# Editing an antibody against a tail terminator

The target was a tail terminator protein from Pseudomonadota, possibly a single domain of it. The binder, an antibody Fv, sat against a helix near the target's N-terminus and the loop following it.

Target sequence: MLELEPVLVQRLAALPAFTGWRISGGTDAANRTRVPGADVRMSGANGAAERRTVSQLQFVWTVGLVVSRGDNAAGELGAAMRAALGALHNWRPGNVAGQEWTELQFANVREAAFSESGLAGFEISFTTTTLVPGQT

Starting design: VH: EVQLVQSGAEVKKPGSSVKVSCKASGGTFSSYLYSWVRQAPGQGLEWMGGILPVIGETNYAQKFQGRVTITADESTSTAYMELSSLRSEDTAVYYCARGQQDDKFLLDSWGQGTLVTVSS VL: NFMLTQPHSVSESPGKTVTISCTRSSGSIGDRIIYWYQQRPGSAPTTVIYRNSKRASGVPDRFSGSIDSSSNSASLTISGLKTEDEADYYCQSPGDEFLSMVFGGGTKLTVL

This is the structural model for those sequences.
Amino acid sequence: MLELEPVLVQRLAALPAFTGWRISGGTDAANRTRVPGADVRMSGANGAAERRTVSQLQFVWTVGLVVSRGDNAAGELGAAMRAALGALHNWRPGNVAGQEWTELQFANVREAAFSESGLAGFEISFTTTTLVPGQT
Amino acid sequence: EVQLVQSGAEVKKPGSSVKVSCKASGGTFSSYLYSWVRQAPGQGLEWMGGILPVIGETNYAQKFQGRVTITADESTSTAYMELSSLRSEDTAVYYCARGQQDDKFLLDSWGQGTLVTVSS
Amino acid sequence: NFMLTQPHSVSESPGKTVTISCTRSSGSIGDRIIYWYQQRPGSAPTTVIYRNSKRASGVPDRFSGSIDSSSNSASLTISGLKTEDEADYYCQSPGDEFLSMVFGGGTKLTVL
């Protein structure tokens, strides 16, 4: 299930708008102090109200975007947000490590908070569903 | 250390197809952007398309859309480019090139090139 | 995608300095990272400059890269020219679409 993390990292890293950006997963050992940066993490999951024959889980995947504050921050973040939305909304990962994932759906965006001053950012969340084999 | 070794030169007739292979050694095959770039005699470099094997996605330059197919085989660490409906204008050297893992658009490794000659 | 325009050819004497321009047709040059490649006859290209201004391993410090926002261009500058610098030079940038790239038309450098 967390095998989707490196796939999302690689997809963002192949977008022209993210060239020169640090792109990191939540489970990797990357130094996250570099900006501009994008951080991909699984932030939660919800069970479907289904029968017990198949476990259908909705996962929430969050892309955190961070830049230095300054005159260009709004433009830089806006371009990055548009690129992430364009790459991920309605995009189907397909089969990843034997699990079939549905198209990612935009869920929400919120301003990110940073303890370090001089940073600005947003978190964009997407949902996607996979079937988790129970006792098959 | 990465090496990209391409298949040998080919002579083709107009209207036929060519499939060029690019075998990568060293490193993790699937995490790199593999690009195909051609160079007609005396001309510049022209991007044809690329593949990111880890997600199985491709994109092609508009000029080649519908005639080019780029694939990858992770089990053999080999990328392929197939160009169909060949014309004399397709006579060129065809390169595969690999991006860096953390900078996919920096083409830091190139194959030796494959000359494809299209003549009647 | 946008276009990257280079002069077709430049020439200069050994010991002198040459600058090769790479002008972006639409959008800002600052919105993309610029790479530079050297190609000798019969060989595949090799990296000279990456990320606008950083030299690839083994590239002499007489090679430098820069960005000029006022002319919407990138430049490759070679000082102390040597005959071995005679080659074709290409700029390249990520394009507008996923995975896409744009190459400049190339510049033939002749060292007279």
């Amino acid at each position: 299930m967390l095998e989707l993390e490196p796939v999302l990292v690689q997809r963002l890293a192949a977008l022209p708008a993210f060239t020169g950006w640090r792109i990191s997963g939540g489970t990797d050992a990357a130094n996250r102090t570099r900006v501009p940066g994008a951080d991909v993490r699984m932030s939660g999951a919800n069970g479907a109200a289904e029968r017990r024959t198949v476990s259908q889980l909705q996962f929430v995947w969050t892309v955190g975007l961070v830049v230095s504050r300054g005159d260009n921050a709004a433009g830089e973040l806006g371009a990055a947000m548009r690129a992430a939305l364009g790459a991920l909304h309605n995009w189907r990962p397909g089969n990843v490590a034997g699990q079939e994932w549905t198209e990612l759906q935009f869920a929400n965006v919120r301003e990110a908070a940073f303890s370090e001053s001089g940073l600005a950012g947003f978190e964009i969340s997407f949902t996607t569903t996979t079937l988790v084999p129970g006792q098959t | 250390e990465v090496q990209l070794v391409q298949s040998g030169a080919e002579v083709k007739k107009p209207g036929s197809s060519v499939k060029v292979s690019c075998k990568a050694s060293g490193g993790t095959f699937s995490s790199y952007l593999y690009s195909w770039v051609r160079q007609a005699p005396g001309q510049g470099l022209e991007w044809m398309g690329g593949i990111l094997p880890v997600i199985g996605e491709t994109n092609y330059a508009q000029k080649f859309q519908g005639r080019v197919t780029i694939t990858a085989d992770e089990s053999t660490s080999t990328a392929y480019m197939e160009l169909s409906s060949l014309r004399s204008e397709d006579t060129a050297v065809y390169y595969c090139a690999r991006g860096q893992q953390d900078d996919k658009f920096l083409l830091d490794s190139w194959g030796q090139g494959t000359l494809v000659t299209v003549s009647s | 995608n946008f276009m990257l325009t280079q002069p077709h050819s430049v020439s200069e004497s050994p010991g002198k300095t040459v600058t090769i321009s790479c002008t972006r047709s639409s959008g800002s040059i600052g919105d993309r990272i610029i790479y530079w490649y050297q190609q000798r006859p019969g060989s595949a290209p090799t990296t000279v400059i990456y990320r606008n201004s950083k030299r690839a391993s083994g590239v002499p410090d007489r090679f430098s890269g820069s960005i000029d926002s006022s002319s919407n261009s990138a430049s490759l500058t070679i000082s102390g020219l040597k005959t071995e610098d005679e080659a074709d030079y290409y700029c390249q940038s990520p394009g507008d679409e996923f995975l896409s790239m744009v190459f400049g038309g190339g510049t033939k450098l002749t060292v007279l």

Every structure and outcome here was computed, so each reflects a prediction about the interface and not a lab measurement. H: and L: mark the antibody's heavy and light chains, unprefixed residues belong to the target, and numbering is sequential along each chain.

## H:F105I and L:E97G

H:F105, in CDR-H3, lay against A14, L15 and P16, where the helix gave way to the loop. L:E97, in CDR-L3, only grazed P16. With isoleucine and glycine in their places, predicted affinity fell sharply. No reliable pose emerged, perhaps because the phenyl ring was missed, and the starting design stayed.

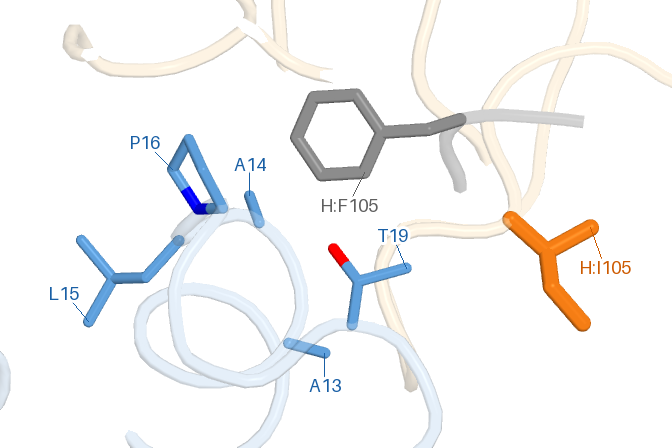
H:F105I overlaid on the earlier pose near A14, L15 and P16, with the old side chain gray, the new one orange and target residues blue. Each close-up shows one of several predicted models, with close polar atoms joined by dashes; some don't hold up in repeat predictions, and the text doesn't count them.

## H:F105I and L:I33V

The same ring replacement was paired with a shortening of L:I33, which touched T19 from CDR-L1. This mutant looked like a long step backward in the prediction. Its placement was uncertain, and suspicion fell on the shared H:F105I, though neither pair isolated it.

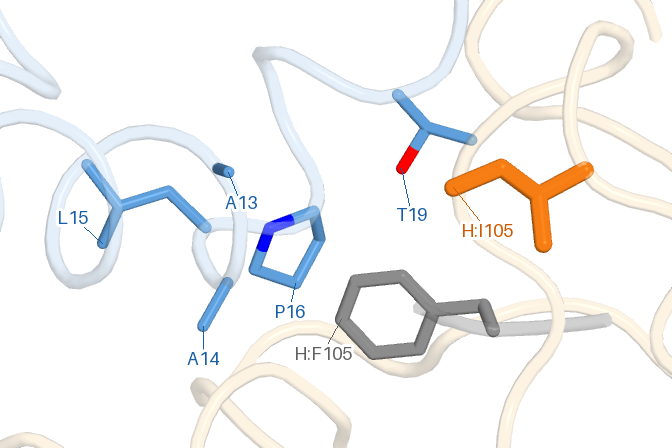
H:F105I overlaid on the earlier pose, beside A14, L15, P16 and T19.

## L:I33F

Here the isoleucine resting on T19 became phenylalanine. The mutant was predicted to associate less readily than the best design so far. It had no dependable pose to inspect, but a rigid ring may have been too bulky beside the target's loop.

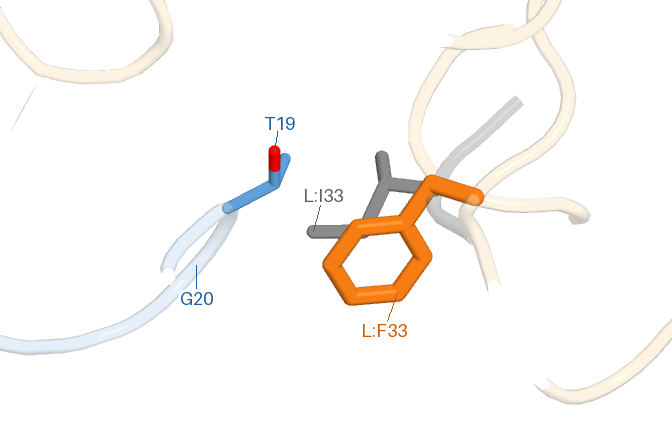
L:I33F beside T19 and G20.

## L:F98L

L:F98, in CDR-L3, packed against R11, A14 and L15. With leucine there, predicted affinity rose greatly, and this became the best design so far. Leucine touched the same residues, while H:I55 gained contact with Q10. It may have settled more comfortably against the end of the helix, though the contacts hardly explained so large a gain.

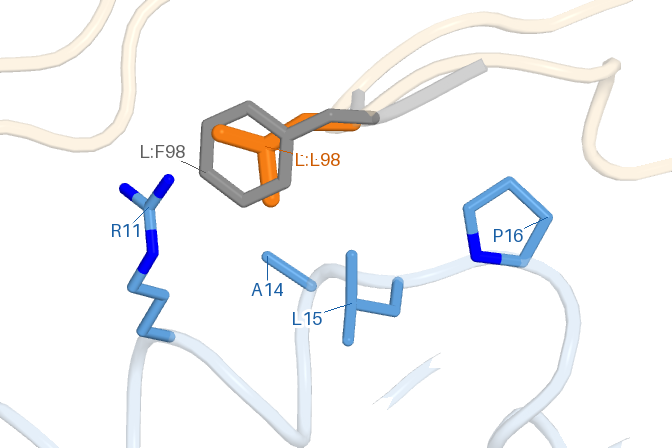
L:F98L against R11, A14, L15 and P16.

## H:S31T and H:V54I

Each edit added a carbon near Q10, which H:S31 brushed from CDR-H1 and H:V54 leaned on from CDR-H2. The modelled mutant looked like an improvement, and both edits were carried forward. H:T31 now packed against Q10, and H:I54 reached P6 as well as Q10. Fuller coverage of the helix probably helped, although neither edit could be credited alone.

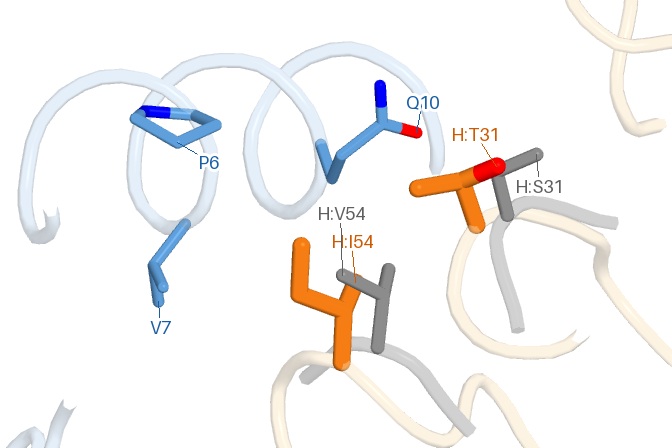
H:V54I and H:S31T beside P6, V7 and Q10.

## H:I54Y and H:K104I

Tyrosine replaced H:I54, which touched P6 and Q10. Isoleucine replaced CDR-H3's H:K104, which hydrogen-bonded to Q10 and lay along A13 and A14. The mutant was expected to bind far less readily than the best design so far.

The antibody adopted a different pose. H:Y54 met V109 and F122, while H:I104 touched F106, A107 and N108 and made a backbone-to-backbone hydrogen bond with A107. Added bulk, the lost bond to Q10, or both may have disfavored the original site.

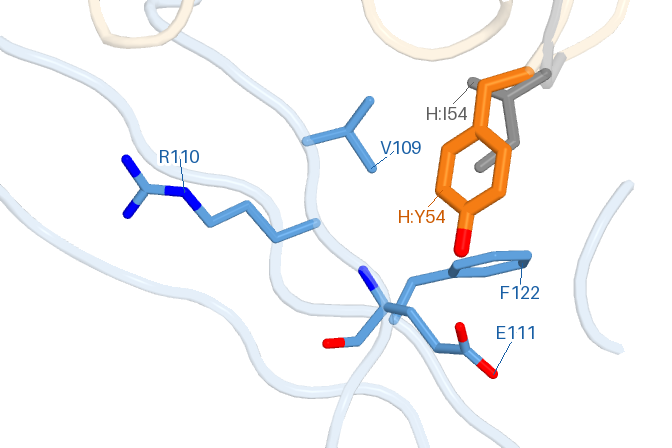
H:I54Y near V109, R110, E111 and F122, with the old binder overlaid on the new pose.

## H:T58A and L:L98W

H:T58, a CDR-H2 residue with no lasting target contact, became alanine, and L:L98, against R11, A14 and L15, became tryptophan. Computed affinity rose, and both edits joined the best design so far.

Tryptophan kept that packing and added a hydrogen bond to the backbone of R11, something its ring NH allows. H:I55 traded contact with Q10 for W91, and H:A58 still had no regular partner. Tryptophan seemed the likelier contributor, but an indirect effect of alanine remained possible.

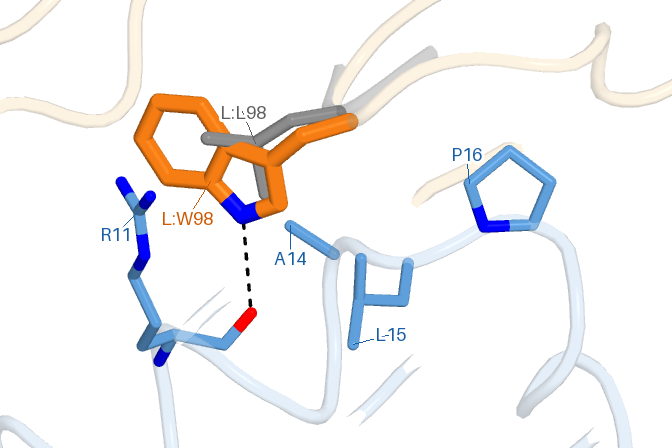
L:L98W against R11, A14, L15 and P16.

## H:F105E and L:S100I

Glutamate replaced the ring covering A14, L15 and P16, and isoleucine replaced a CDR-L3 serine that skimmed P16. Honestly, the prediction looked like a major setback. No trustworthy pose was found. Putting a charge against that nonpolar patch was probably costly, though the serine edit may also have mattered.

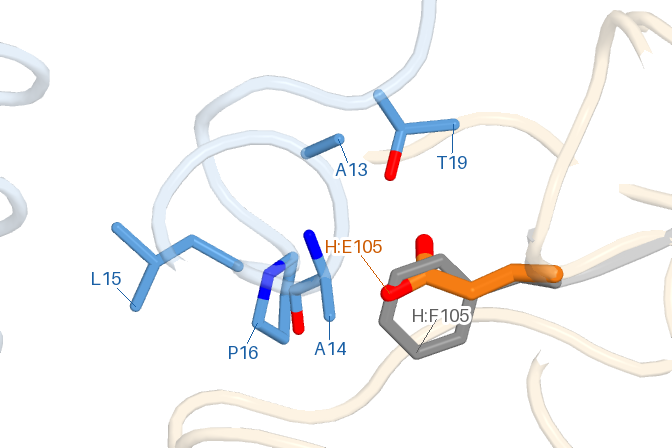
H:F105E superimposed on the earlier pose near A14, L15 and P16.

## H:I54P and H:F105E

The same glutamate came with proline in place of H:I54, which by then touched V7 and Q10. Association was predicted to be much poorer than for the best design so far. The antibody could not be placed with confidence. Proline may have distorted CDR-H2, compounding the loss of the ring.

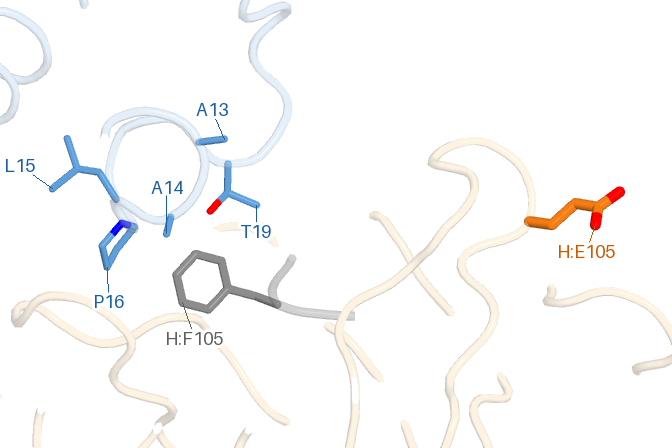
H:F105E overlaid on the earlier pose, beside A13 through P16 and T19.

## L:R32S

L:R32, in CDR-L1, rested on P16. When it became serine, predicted affinity held steady, and the edit was not kept. Serine made no consistent target contact, suggesting that the arginine's touch had contributed little.

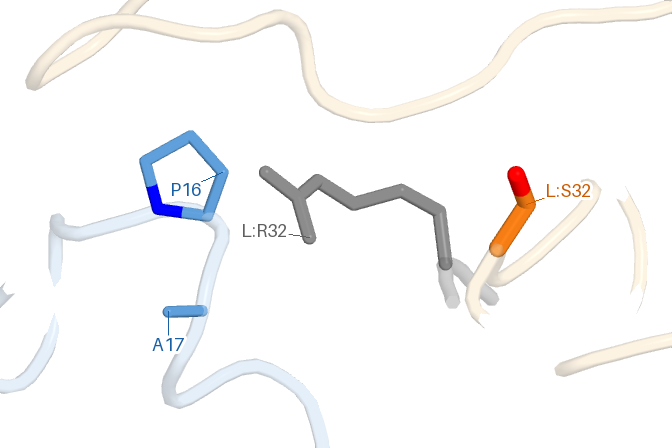
L:R32S beside P16 and A17.

## L:W98G

Glycine removed the side chain that covered R11, A14 and L15 and hydrogen-bonded to the R11 backbone. As modelled, this mutant looked far worse. It lacked a convincing pose, plausibly because glycine left a gap and loosened CDR-L3.

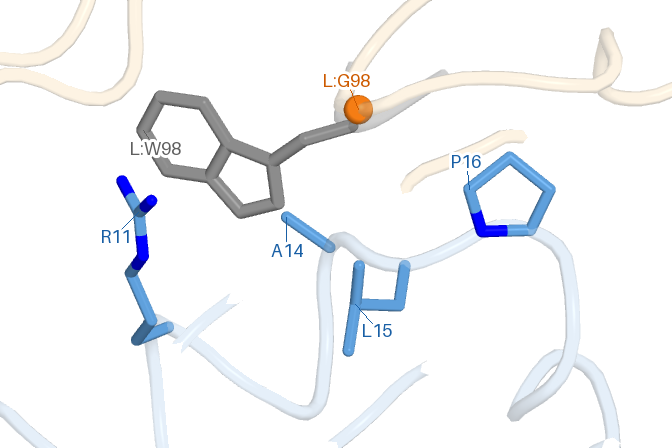
L:W98G overlaid on the earlier pose near R11, A14, L15 and P16.

## H:F105P

This time H:F105, on A14, L15 and P16, changed alone. The proline mutant was predicted to associate much less readily than the best design so far, and its position was unresolved. That pointed to a need for the ring, although proline also restricts the backbone and removes its NH.

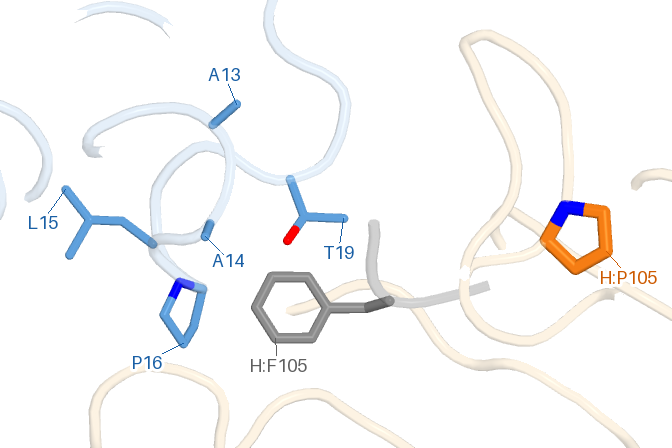
H:F105P superimposed on the earlier pose near A14, L15 and P16.

## L:W98I

Isoleucine replaced the tryptophan that bonded to R11 and packed against it, A14 and L15. Computed affinity stayed about level, so tryptophan was retained.

Isoleucine preserved the packing without the hydrogen bond. Meanwhile, H:I54 regained P6, and H:I55 swapped W91 for Q10. Nonpolar packing therefore seemed more important here than the bond, unless those shifts made up for its loss.

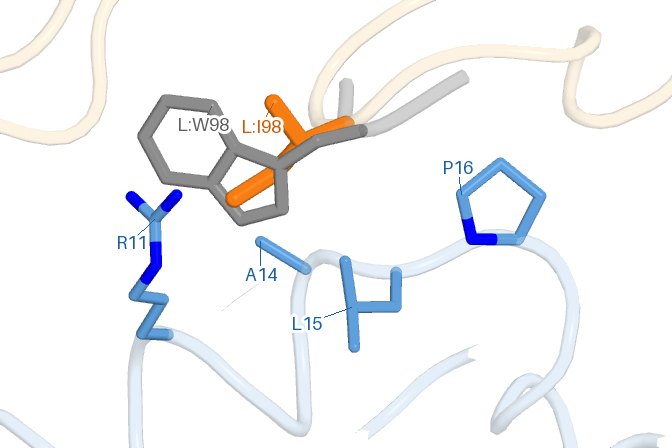
L:W98I against R11, A14, L15 and P16.

## H:F105R and L:W98G

These edits replaced two rings that shared A14 and L15, with H:F105 also reaching P16 and L:W98 reaching R11. The prediction looked like a big step backward, with no credible pose. L:W98G had already done severe damage alone, so the arginine's share could not be judged.

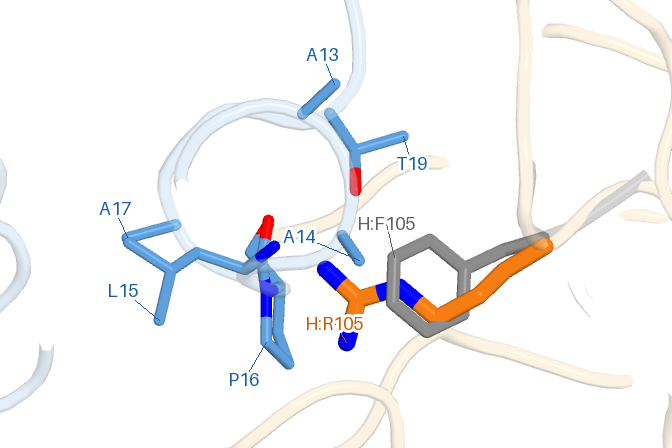
H:F105R overlaid on the earlier pose, beside A13 through A17 and T19.

## H:K104Y and H:F105V

Tyrosine replaced the lysine that bonded to Q10 and touched A13 and A14, while valine replaced the ring on A14, L15 and P16. The mutant was expected to bind far less readily than the best design so far. No clear pose emerged, perhaps because CDR-H3 had given up both a polar anchor and its fit over the nonpolar patch.

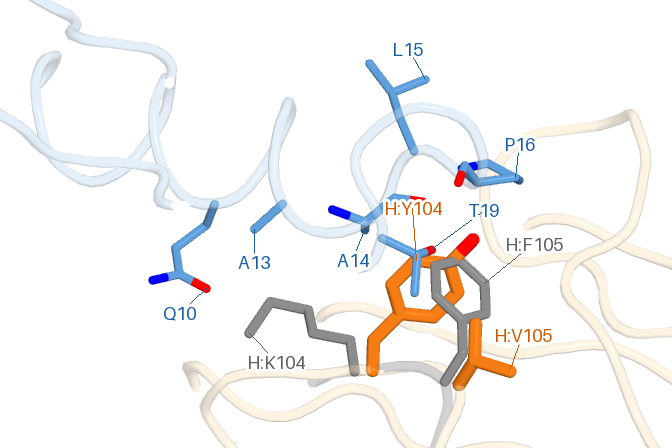
H:K104Y and H:F105V overlaid on the earlier pose near Q10 and A13 through P16.

## The final design and what the target wants

The best design overall carried H:S31T, H:V54I, H:T58A and L:F98W, the last by way of leucine. Its predicted binding was far better than that of the start, and its interface was modelled confidently.

Final design: VH: EVQLVQSGAEVKKPGSSVKVSCKASGGTFSTYLYSWVRQAPGQGLEWMGGILPIIGEANYAQKFQGRVTITADESTSTAYMELSSLRSEDTAVYYCARGQQDDKFLLDSWGQGTLVTVSS VL: NFMLTQPHSVSESPGKTVTISCTRSSGSIGDRIIYWYQQRPGSAPTTVIYRNSKRASGVPDRFSGSIDSSSNSASLTISGLKTEDEADYYCQSPGDEWLSMVFGGGTKLTVL

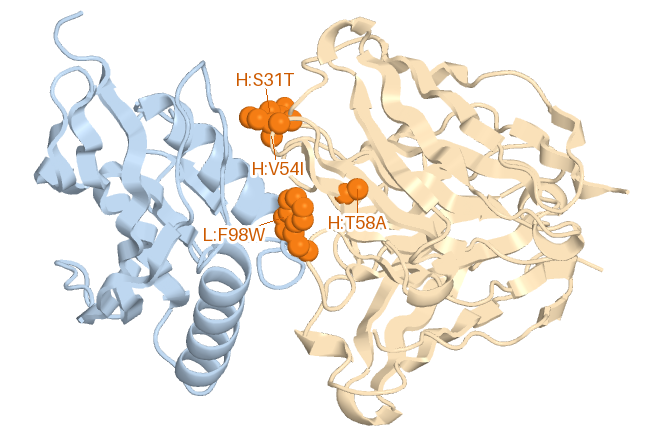
The whole final complex, with the target pale blue, the binder pale orange and the side chains that differ from the start as orange spheres.

The predictions favored nonpolar cover over A14, L15 and P16 from both chains. That meant phenylalanine at H:105, since every mutant lacking it fared far worse, though only proline was tested alone. At L:98, tryptophan and isoleucine did about equally well, and leucine far outperformed phenylalanine, so shape seemed to count for more than size.

Along the helix, the predictions favored the branched pair H:T31 and H:I54 around Q10, with H:K104 supplying a hydrogen bond. On the loop, they preferred isoleucine to phenylalanine at L:33, while the arginine at L:32 appeared dispensable.

Other contacts were never edited, so their worth remained untested. H:E57 formed a salt bridge with R11 and a hydrogen bond with W91, the backbone of L:L99 bonded to that of A14, and H:L52, H:I55 and L:P94 added packing. L:R51 sat near the similarly charged R34, a possible liability.

The changes to avoid, as far as the predictions went, were glycine at L:98, a bulky ring at L:33 and loss of the ring at H:105. Tyrosine or proline at H:54 and replacements for H:K104 also looked risky, but each appeared only alongside another edit.